# Design review: a minibinder against cytochrome c553

## The starting design and how it sits

The starting design is a 91-residue minibinder that lays two helices against cytochrome c553 from Xanthomonadales. All structures described here, and all gains, losses and neutral results, are computed rather than measured.

Target sequence, possibly one domain of the protein: MAQNDAGPRPARLGLCAACHGEAGMGQAAGAPNLAGQREDYLRLALREYRDGRRAIPLMRAAIGPISEAELDQLAHWYSQQTPATAKDKP

Starting binder: SENVSEEDLIELVALLIRLYAFLEAGDEDSEEAKRLKREILSFFRRKKIKSIKFKSGGISKEISEESFKKAGPNSEPFLRDHIRIAASQLQ

Predicted starting complex, target first:
């Protein structure tokens, strides 16, 4: 069964989906796939972007206004997405 | 690029991403979405930027106060496409 238990669709999903896709398959060149990544990794990475510990200014600027609860919801959502096969994109 | 700093591009793209998220959620008429629309328009005046060009993978986009005002504030495709190409250039 290909279903995941991602919970409700996050209200702020669009902040990520513009570049990473709703399902976590990167849509902008250089935007990594997020689908199926470990939730604890995603939560940590997002906080590191916001705190400036990861020096990617666009990510920090994009997620800066998001609450901790919203970031956790986004991390959970993407961790539950099923990665698509490589033939989706060249 | 020659007439736009990387910092200015990052600032603009972050504003576009935030506005896009409100449109995607159906909240384009919220006070915060309206504030973001105004902030994007004022960005061009504050930075004294006529337009910004960005390119990735053989695809180019350009955004100006005029093009944003005409096509951008309520258009998910306009915002999404510009965000993706600009973000790709920044990578």
């Amino acid at each position: 069964m290909a279903q995941n238990d991602a919970g409700p669709r996050p209200a702020r999903l669009g902040l990520c989906a513009a570049c990473h896709g709703e399902a976590g398959m990167g849509q902008a060149a250089g935007a990594p796939n997020l689908a199926g990544q470990r939730e604890d990794y995603l939560r940590l990475a997002l906080r590191e972007y916001r705190d400036g510990r990861r020096a990617i200014p666009l990510m920090r600027a994009a997620i800066g206004p998001i609450s901790e609860a919203e970031l956790d919801q986004l991390a959970h959502w993407y961790s539950q997405q099923t990665p698509a096969t490589a033939k989706d994109k060249p | 690029s020659e007439n736009v700093s990387e910092e200015d591009l990052i600032e603009l793209v972050a504003l576009l991403i935030r506005l896009y998220a409100f449109l995607e959620a159906g909240d384009e008429d919220s006070e915060e979405a309206k504030r973001l629309k105004r902030e994007i328009l004022s960005f061009f005046r504050r930075k004294k930027i006529k337009s910004i060009k960005f390119k990735s993978g053989g695809i180019s986009k350009e955004i100006s106060e005029e093009s944003f005002k005409k096509a951008g504030p309520n258009s998910e495709p306009f915002l999404r496409d510009h965000i993706r190409i600009a973000a790709s250039q920044l990578q």

Binder helix 1 supplies most of the interface. Its Ile10, Val13, Ala14 and Ile17 cover a nonpolar patch formed by target Pro57, Leu58, Ala61, Ala62 and Leu15. Binder Arg18 lies against target Leu15 and Pro65 and hydrogen-bonds to the backbone of Ala61. Farther along, binder Tyr20 and Ala21 cover target Gly14, Leu15 and Ala18, and binder Glu24 forms a salt bridge with target Arg9.

On binder helix 4, Ile83 and Arg84 both meet target Ala18. Arg84 hydrogen-bonds to that residue's backbone and runs along target Gln27 and Ala28. Binder Ser88 bonds to the backbone of target Ala29, and the terminal Gln91 rests on target Gly30.

## The nonpolar face of helix 1 and its surroundings

The first mutant, Ile17Phe in the middle of helix 1, ranks lower than the starting design. Isoleucine fits against target Leu15 and Ala62, whereas phenylalanine leaves the binder without a reliably predicted placement. A plausible reading is that the rigid ring is too bulky for this space. Ile17 stays.

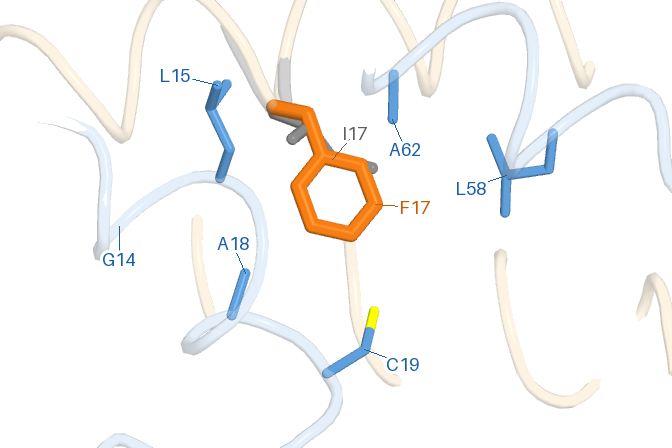
Ile17Phe laid onto the earlier design's pose near target Leu15, Leu58 and Ala62, with the old side chain gray, the new one orange and target residues blue. Dashes in these pictures mark polar contacts in a single prediction; a bond that most other predictions lack is treated as absent in the text.

Combining Glu6Lys and Glu24Ser on helix 1 with Ala87Ile on helix 4 is predicted to be neutral. Position 6 has no lasting contact with the target in either form. Ser24 replaces the salt bridge to target Arg9 with a hydrogen bond, and Ile87 settles against target Cys19 and Leu58, which alanine only grazes. Added packing may offset the lost charge pair, or each change may matter little. None is carried forward.

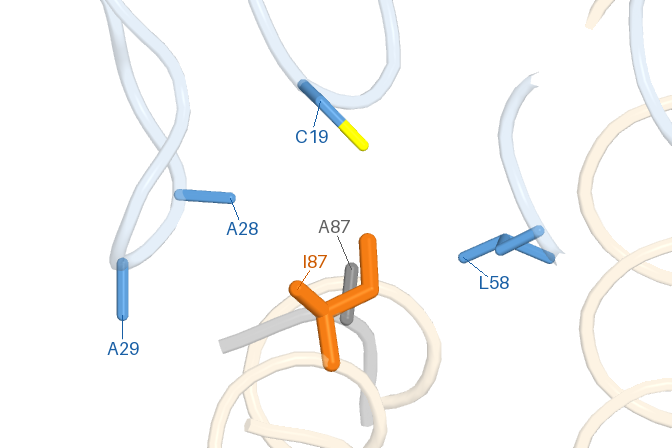
Ala87Ile beside target Cys19, Ala28, Ala29 and Leu58.

With Ile17Trp and Ala21Met on helix 1 and Arg80Phe on helix 4, the design is inferior by the score. Ile17 and Ala21 both contact target Leu15 in the running best, and Arg80 just brushes target Ala18. The mutant's docking is too uncertain to assign contacts. Crowding by tryptophan would agree with the phenylalanine result, but the other two substitutions could also contribute, and all three are dropped.

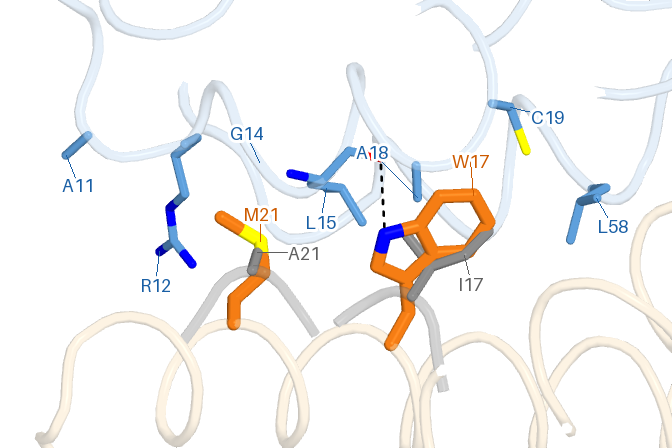
Ile17Trp and Ala21Met near target Arg12, Gly14, Leu15, Ala18 and Leu58.

Ala21Thr, on its own, leaves the ranking about level. Threonine lies against target Gly14 and Leu15 just as alanine does, while binder Arg18 loses its contact with Leu15. This helix 1 site seems to accept a slightly larger side chain without profiting from it, and alanine is retained.

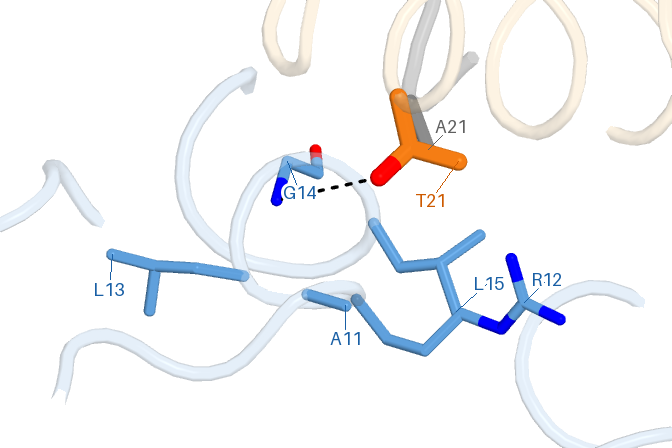
Ala21Thr with the target stretch from Ala11 to Leu15.

Val13Arg, also on helix 1, is predicted to be deleterious. Valine makes a hydrophobic contact with target Leu58, and the arginine mutant yields no dependable model of the complex. A long, charged side chain probably pays to shed water against a leucine that offers no polar partner. The starting design remains the running best.

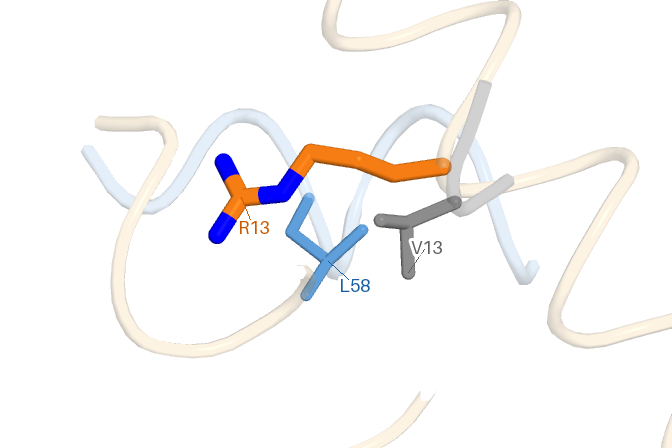
Val13Arg next to target Leu58.

## The loop after helix 1 and the helix 4 contact

Asp27Glu, in the binder loop after helix 1, ranks higher and becomes the running best. Aspartate has no stable contact with the target, but glutamate forms a salt bridge with target Arg12, and binder Phe22 now lies against that arginine too. Since the charge is unchanged, the extra methylene most likely supplies the reach needed for pairing.

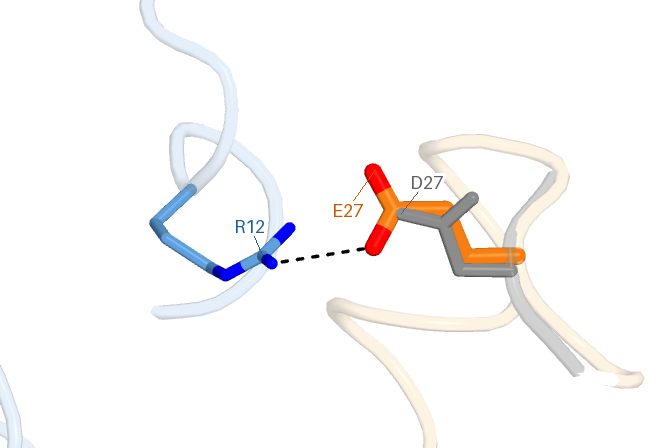
Asp27Glu with target Arg12.

The next mutant carries Tyr20Asn on helix 1, Ser75Asn in a loop and Arg84Leu on helix 4, and it ranks below the running best. Asn20 hardly reaches target Gly14 and Ala18, which the tyrosine ring covers. Leu84 still touches target Gln27 and Ala28 but gives up both the packing and the backbone hydrogen bond at Ala18. Position 75 makes no consistent contact before or after. Either loss around Ala18 could explain the decline, and the set is discarded.

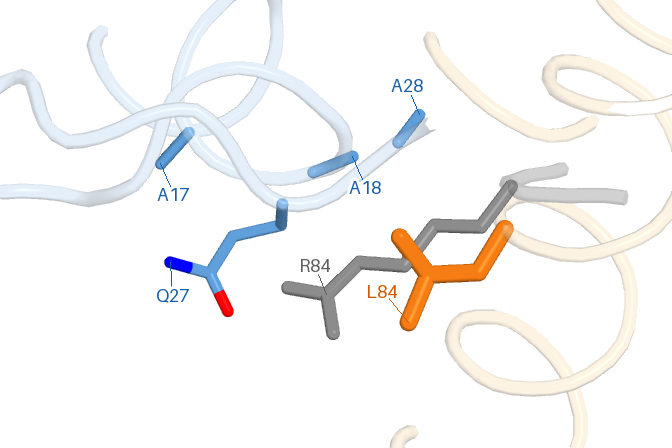
Arg84Leu among target Ala17, Ala18, Gln27 and Ala28.

As a single substitution on helix 4, Arg84Glu is inferior by the score. Arginine bonds to the backbone of target Ala18 and stretches along Gln27 and Ala28, while the glutamate mutant cannot be placed with confidence. Glutamate is shorter and cannot donate a hydrogen bond to a backbone carbonyl, which may account for the result. Arg84 is kept.

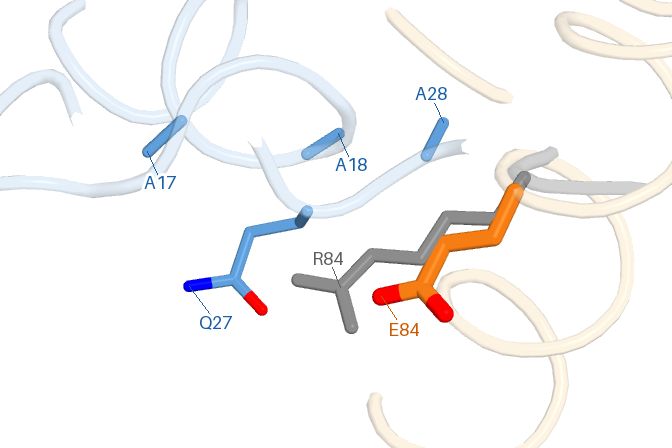
Arg84Glu among target Ala17, Ala18, Gln27 and Ala28.

Together, Ala14Thr and Arg18Leu on helix 1 and Ile83Leu on helix 4 rank far lower. The original residues rest on target Ala61, Pro65 and Ala18, respectively. No trustworthy pose emerges for the mutant, so the contacts cannot show which substitution causes so large a drop. The running best is unchanged.

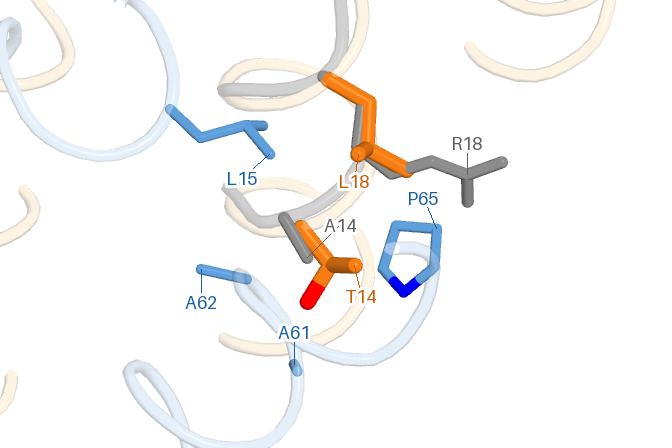
Arg18Leu and Ala14Thr laid onto the earlier design's pose, with target Leu15, Ala61, Ala62 and Pro65.

Back in the loop after helix 1, Glu27Met is predicted to be deleterious. Methionine makes no persistent target contact, so the salt bridge to target Arg12 disappears, along with the packing of binder Phe22 on that residue. Aspartate offers charge and methionine offers length, yet both rank below glutamate, suggesting that the position needs the two together. Glu27 stays.

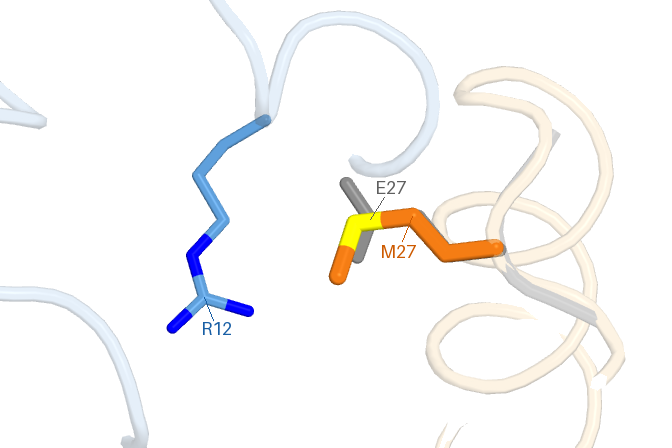
Glu27Met with target Arg12.

## The surface around target Gly14 and Leu58

A mutant with Glu2Ser near the binder's amino terminus, plus Tyr20Lys and Glu24Asp on helix 1, is far inferior by the score. In the running best, Glu2 has no regular partner and Tyr20 covers target Gly14 and Ala18. Glu24 pairs with target Arg9 while sitting close to the like-charged target Glu22. The mutant has no convincing docked position and is dropped. Exchanging a ring for a flexible charge, or shortening the acid, could each be costly, but their effects are not separated.

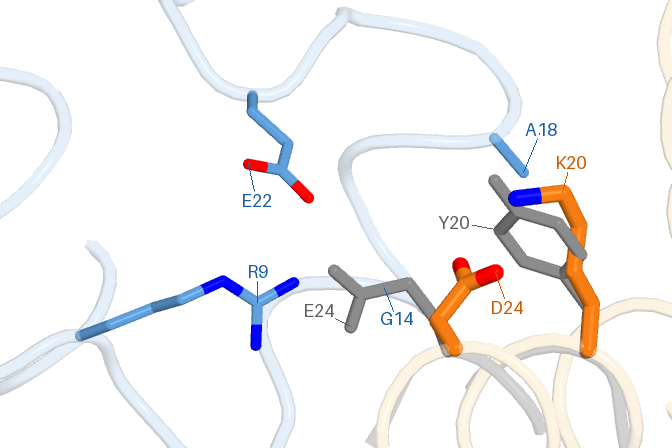
Glu24Asp and Tyr20Lys with target Arg9, Gly14, Ala18 and Glu22.

Ile10Leu, early in helix 1, ranks about the same as the running best. Isoleucine in that design touches only target Pro57, whereas leucine reaches Leu58 as well. The added contact brings no evident benefit, so either aliphatic shape appears adequate, and the substitution is not adopted.

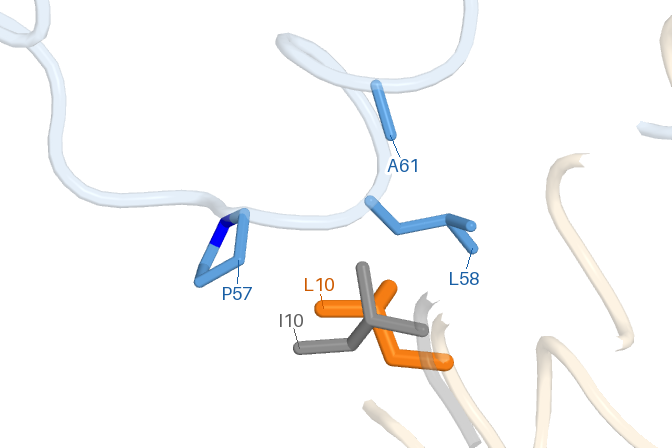
Ile10Leu beside target Pro57, Leu58 and Ala61.

The helix 1 combination of Ile10Val, Ile17Leu and Tyr20His is predicted to be beneficial, and all three enter the running best. Val10 contacts both target Pro57 and Leu58. Leu17 keeps target Leu15 and Leu58, which Ile17 touches at this stage, but lets go of Ala62. His20 preserves ring packing over target Gly14 and Ala18 and adds a hydrogen bond to the Gly14 backbone. Glycine leaves its backbone accessible, so that bond is an attractive explanation, although no mutant isolates it.

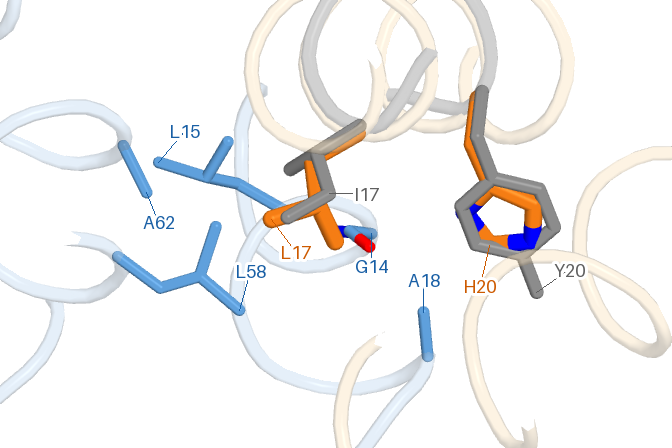
Ile17Leu and Tyr20His with target Gly14, Leu15, Ala18, Leu58 and Ala62.

When Val13Thr on helix 1 joins Arg84Leu and Ala87Val on helix 4, the design ranks far lower. Beforehand, Val13 sits on target Leu58, Arg84 bonds to the backbone of target Ala18, and Ala87 skims target Cys19 and Leu58. Afterward, the binder's placement is unresolved. Threonine brings a hydroxyl to a nonpolar contact, and leucine cannot make arginine's hydrogen bond. Both echo earlier losses at these positions, but neither can be singled out, and the mutant is set aside.

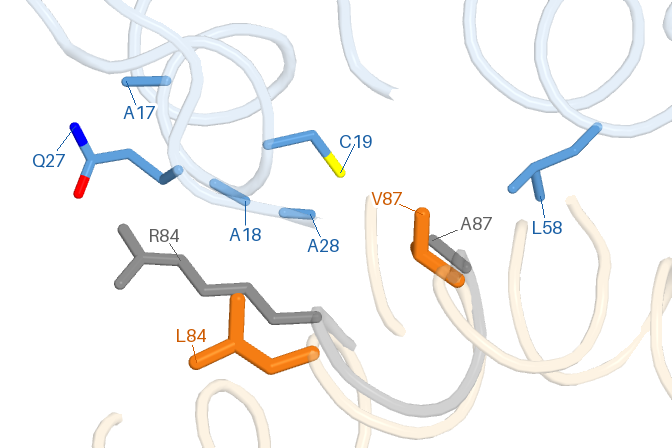
Arg84Leu and Ala87Val near target Ala18, Cys19, Gln27, Ala28 and Leu58.

## The carboxyl end of helix 1

Glu24Tyr is superior by the score and is carried forward. Glutamate contacts target Gly14 and forms a salt bridge with Arg9, but lies near the negative charge of target Glu22. Tyrosine gives up the salt bridge, spreads over target Leu13, Gly14 and Ala17, and hydrogen-bonds to Glu22. The gain probably reflects broader packing and the conversion of a repulsive neighbor into a partner. The earlier neutral mutant containing Glu24Ser is also consistent with the Arg9 salt bridge being dispensable.

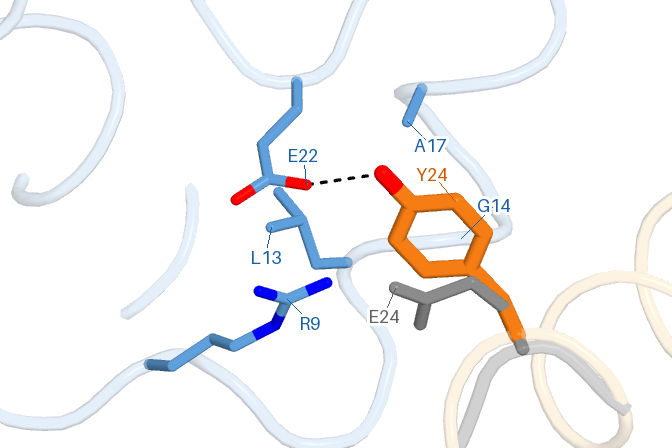
Glu24Tyr with target Arg9, Leu13, Gly14, Ala17 and Glu22.

Nearby on helix 1, Phe22Tyr is predicted to be neutral. Either ring lies against target Arg12, and the added hydroxyl finds no new partner on the target. The ring itself seems sufficient, so phenylalanine remains.

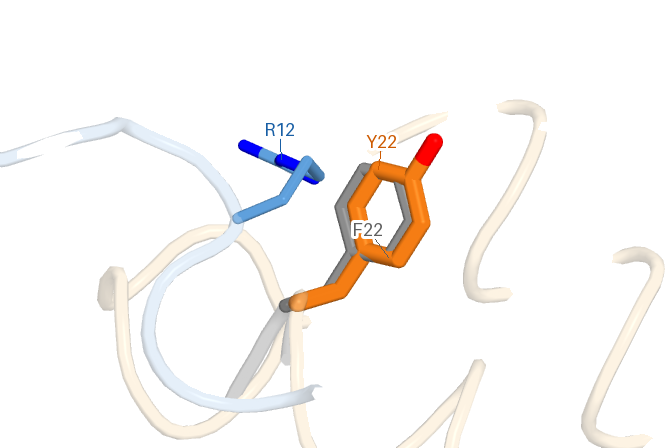
Phe22Tyr beside target Arg12.

## The interface as a whole

The best design overall carries Ile10Val, Ile17Leu, Tyr20His, Glu24Tyr and Asp27Glu. It ranks far higher than the starting design, and its interface is predicted with confidence.

Final binder: SENVSEEDLVELVALLLRLHAFLYAGEEDSEEAKRLKREILSFFRRKKIKSIKFKSGGISKEISEESFKKAGPNSEPFLRDHIRIAASQLQ

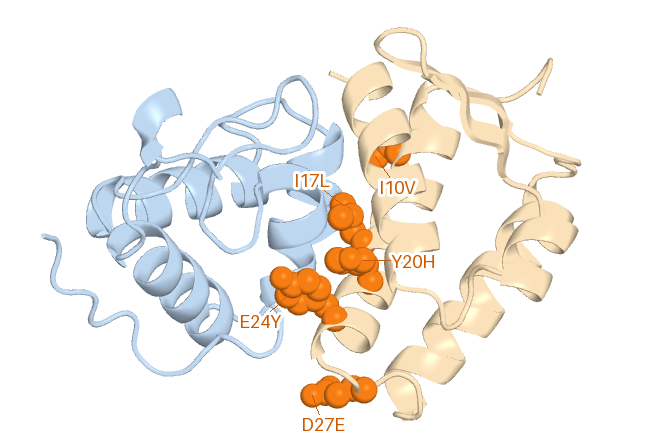
The whole final complex, with the target pale blue, the binder pale orange and the side chains that differ from the start as orange spheres.

The predictions favor aliphatic side chains at binder positions 10, 13 and 17, facing target Pro57, Leu58 and Leu15. The best design also keeps alanine at 14 and 21, with threonine tolerated at 21. Over target Gly14, rings are preferred: histidine at 20, supported only as part of a combination, reaches the backbone, and tyrosine at 24 bonds to target Glu22. Target Arg12 is best served by glutamate at 27, with an aromatic ring at binder position 22 alongside.

On helix 4, the predictions favor Arg84, with its hydrogen bond to the backbone of target Ala18. Binder Arg18, Ile83, Ser88 and Gln91 complete the interface, though none is varied on its own. The changes to avoid are aromatic bulk at 17, arginine at 13, a shorter or uncharged side chain at 27, and replacement of Arg84. Removing the ring at 20, or changing 14, 18 and 83 together, also looks unfavorable, on the evidence of combined substitutions only.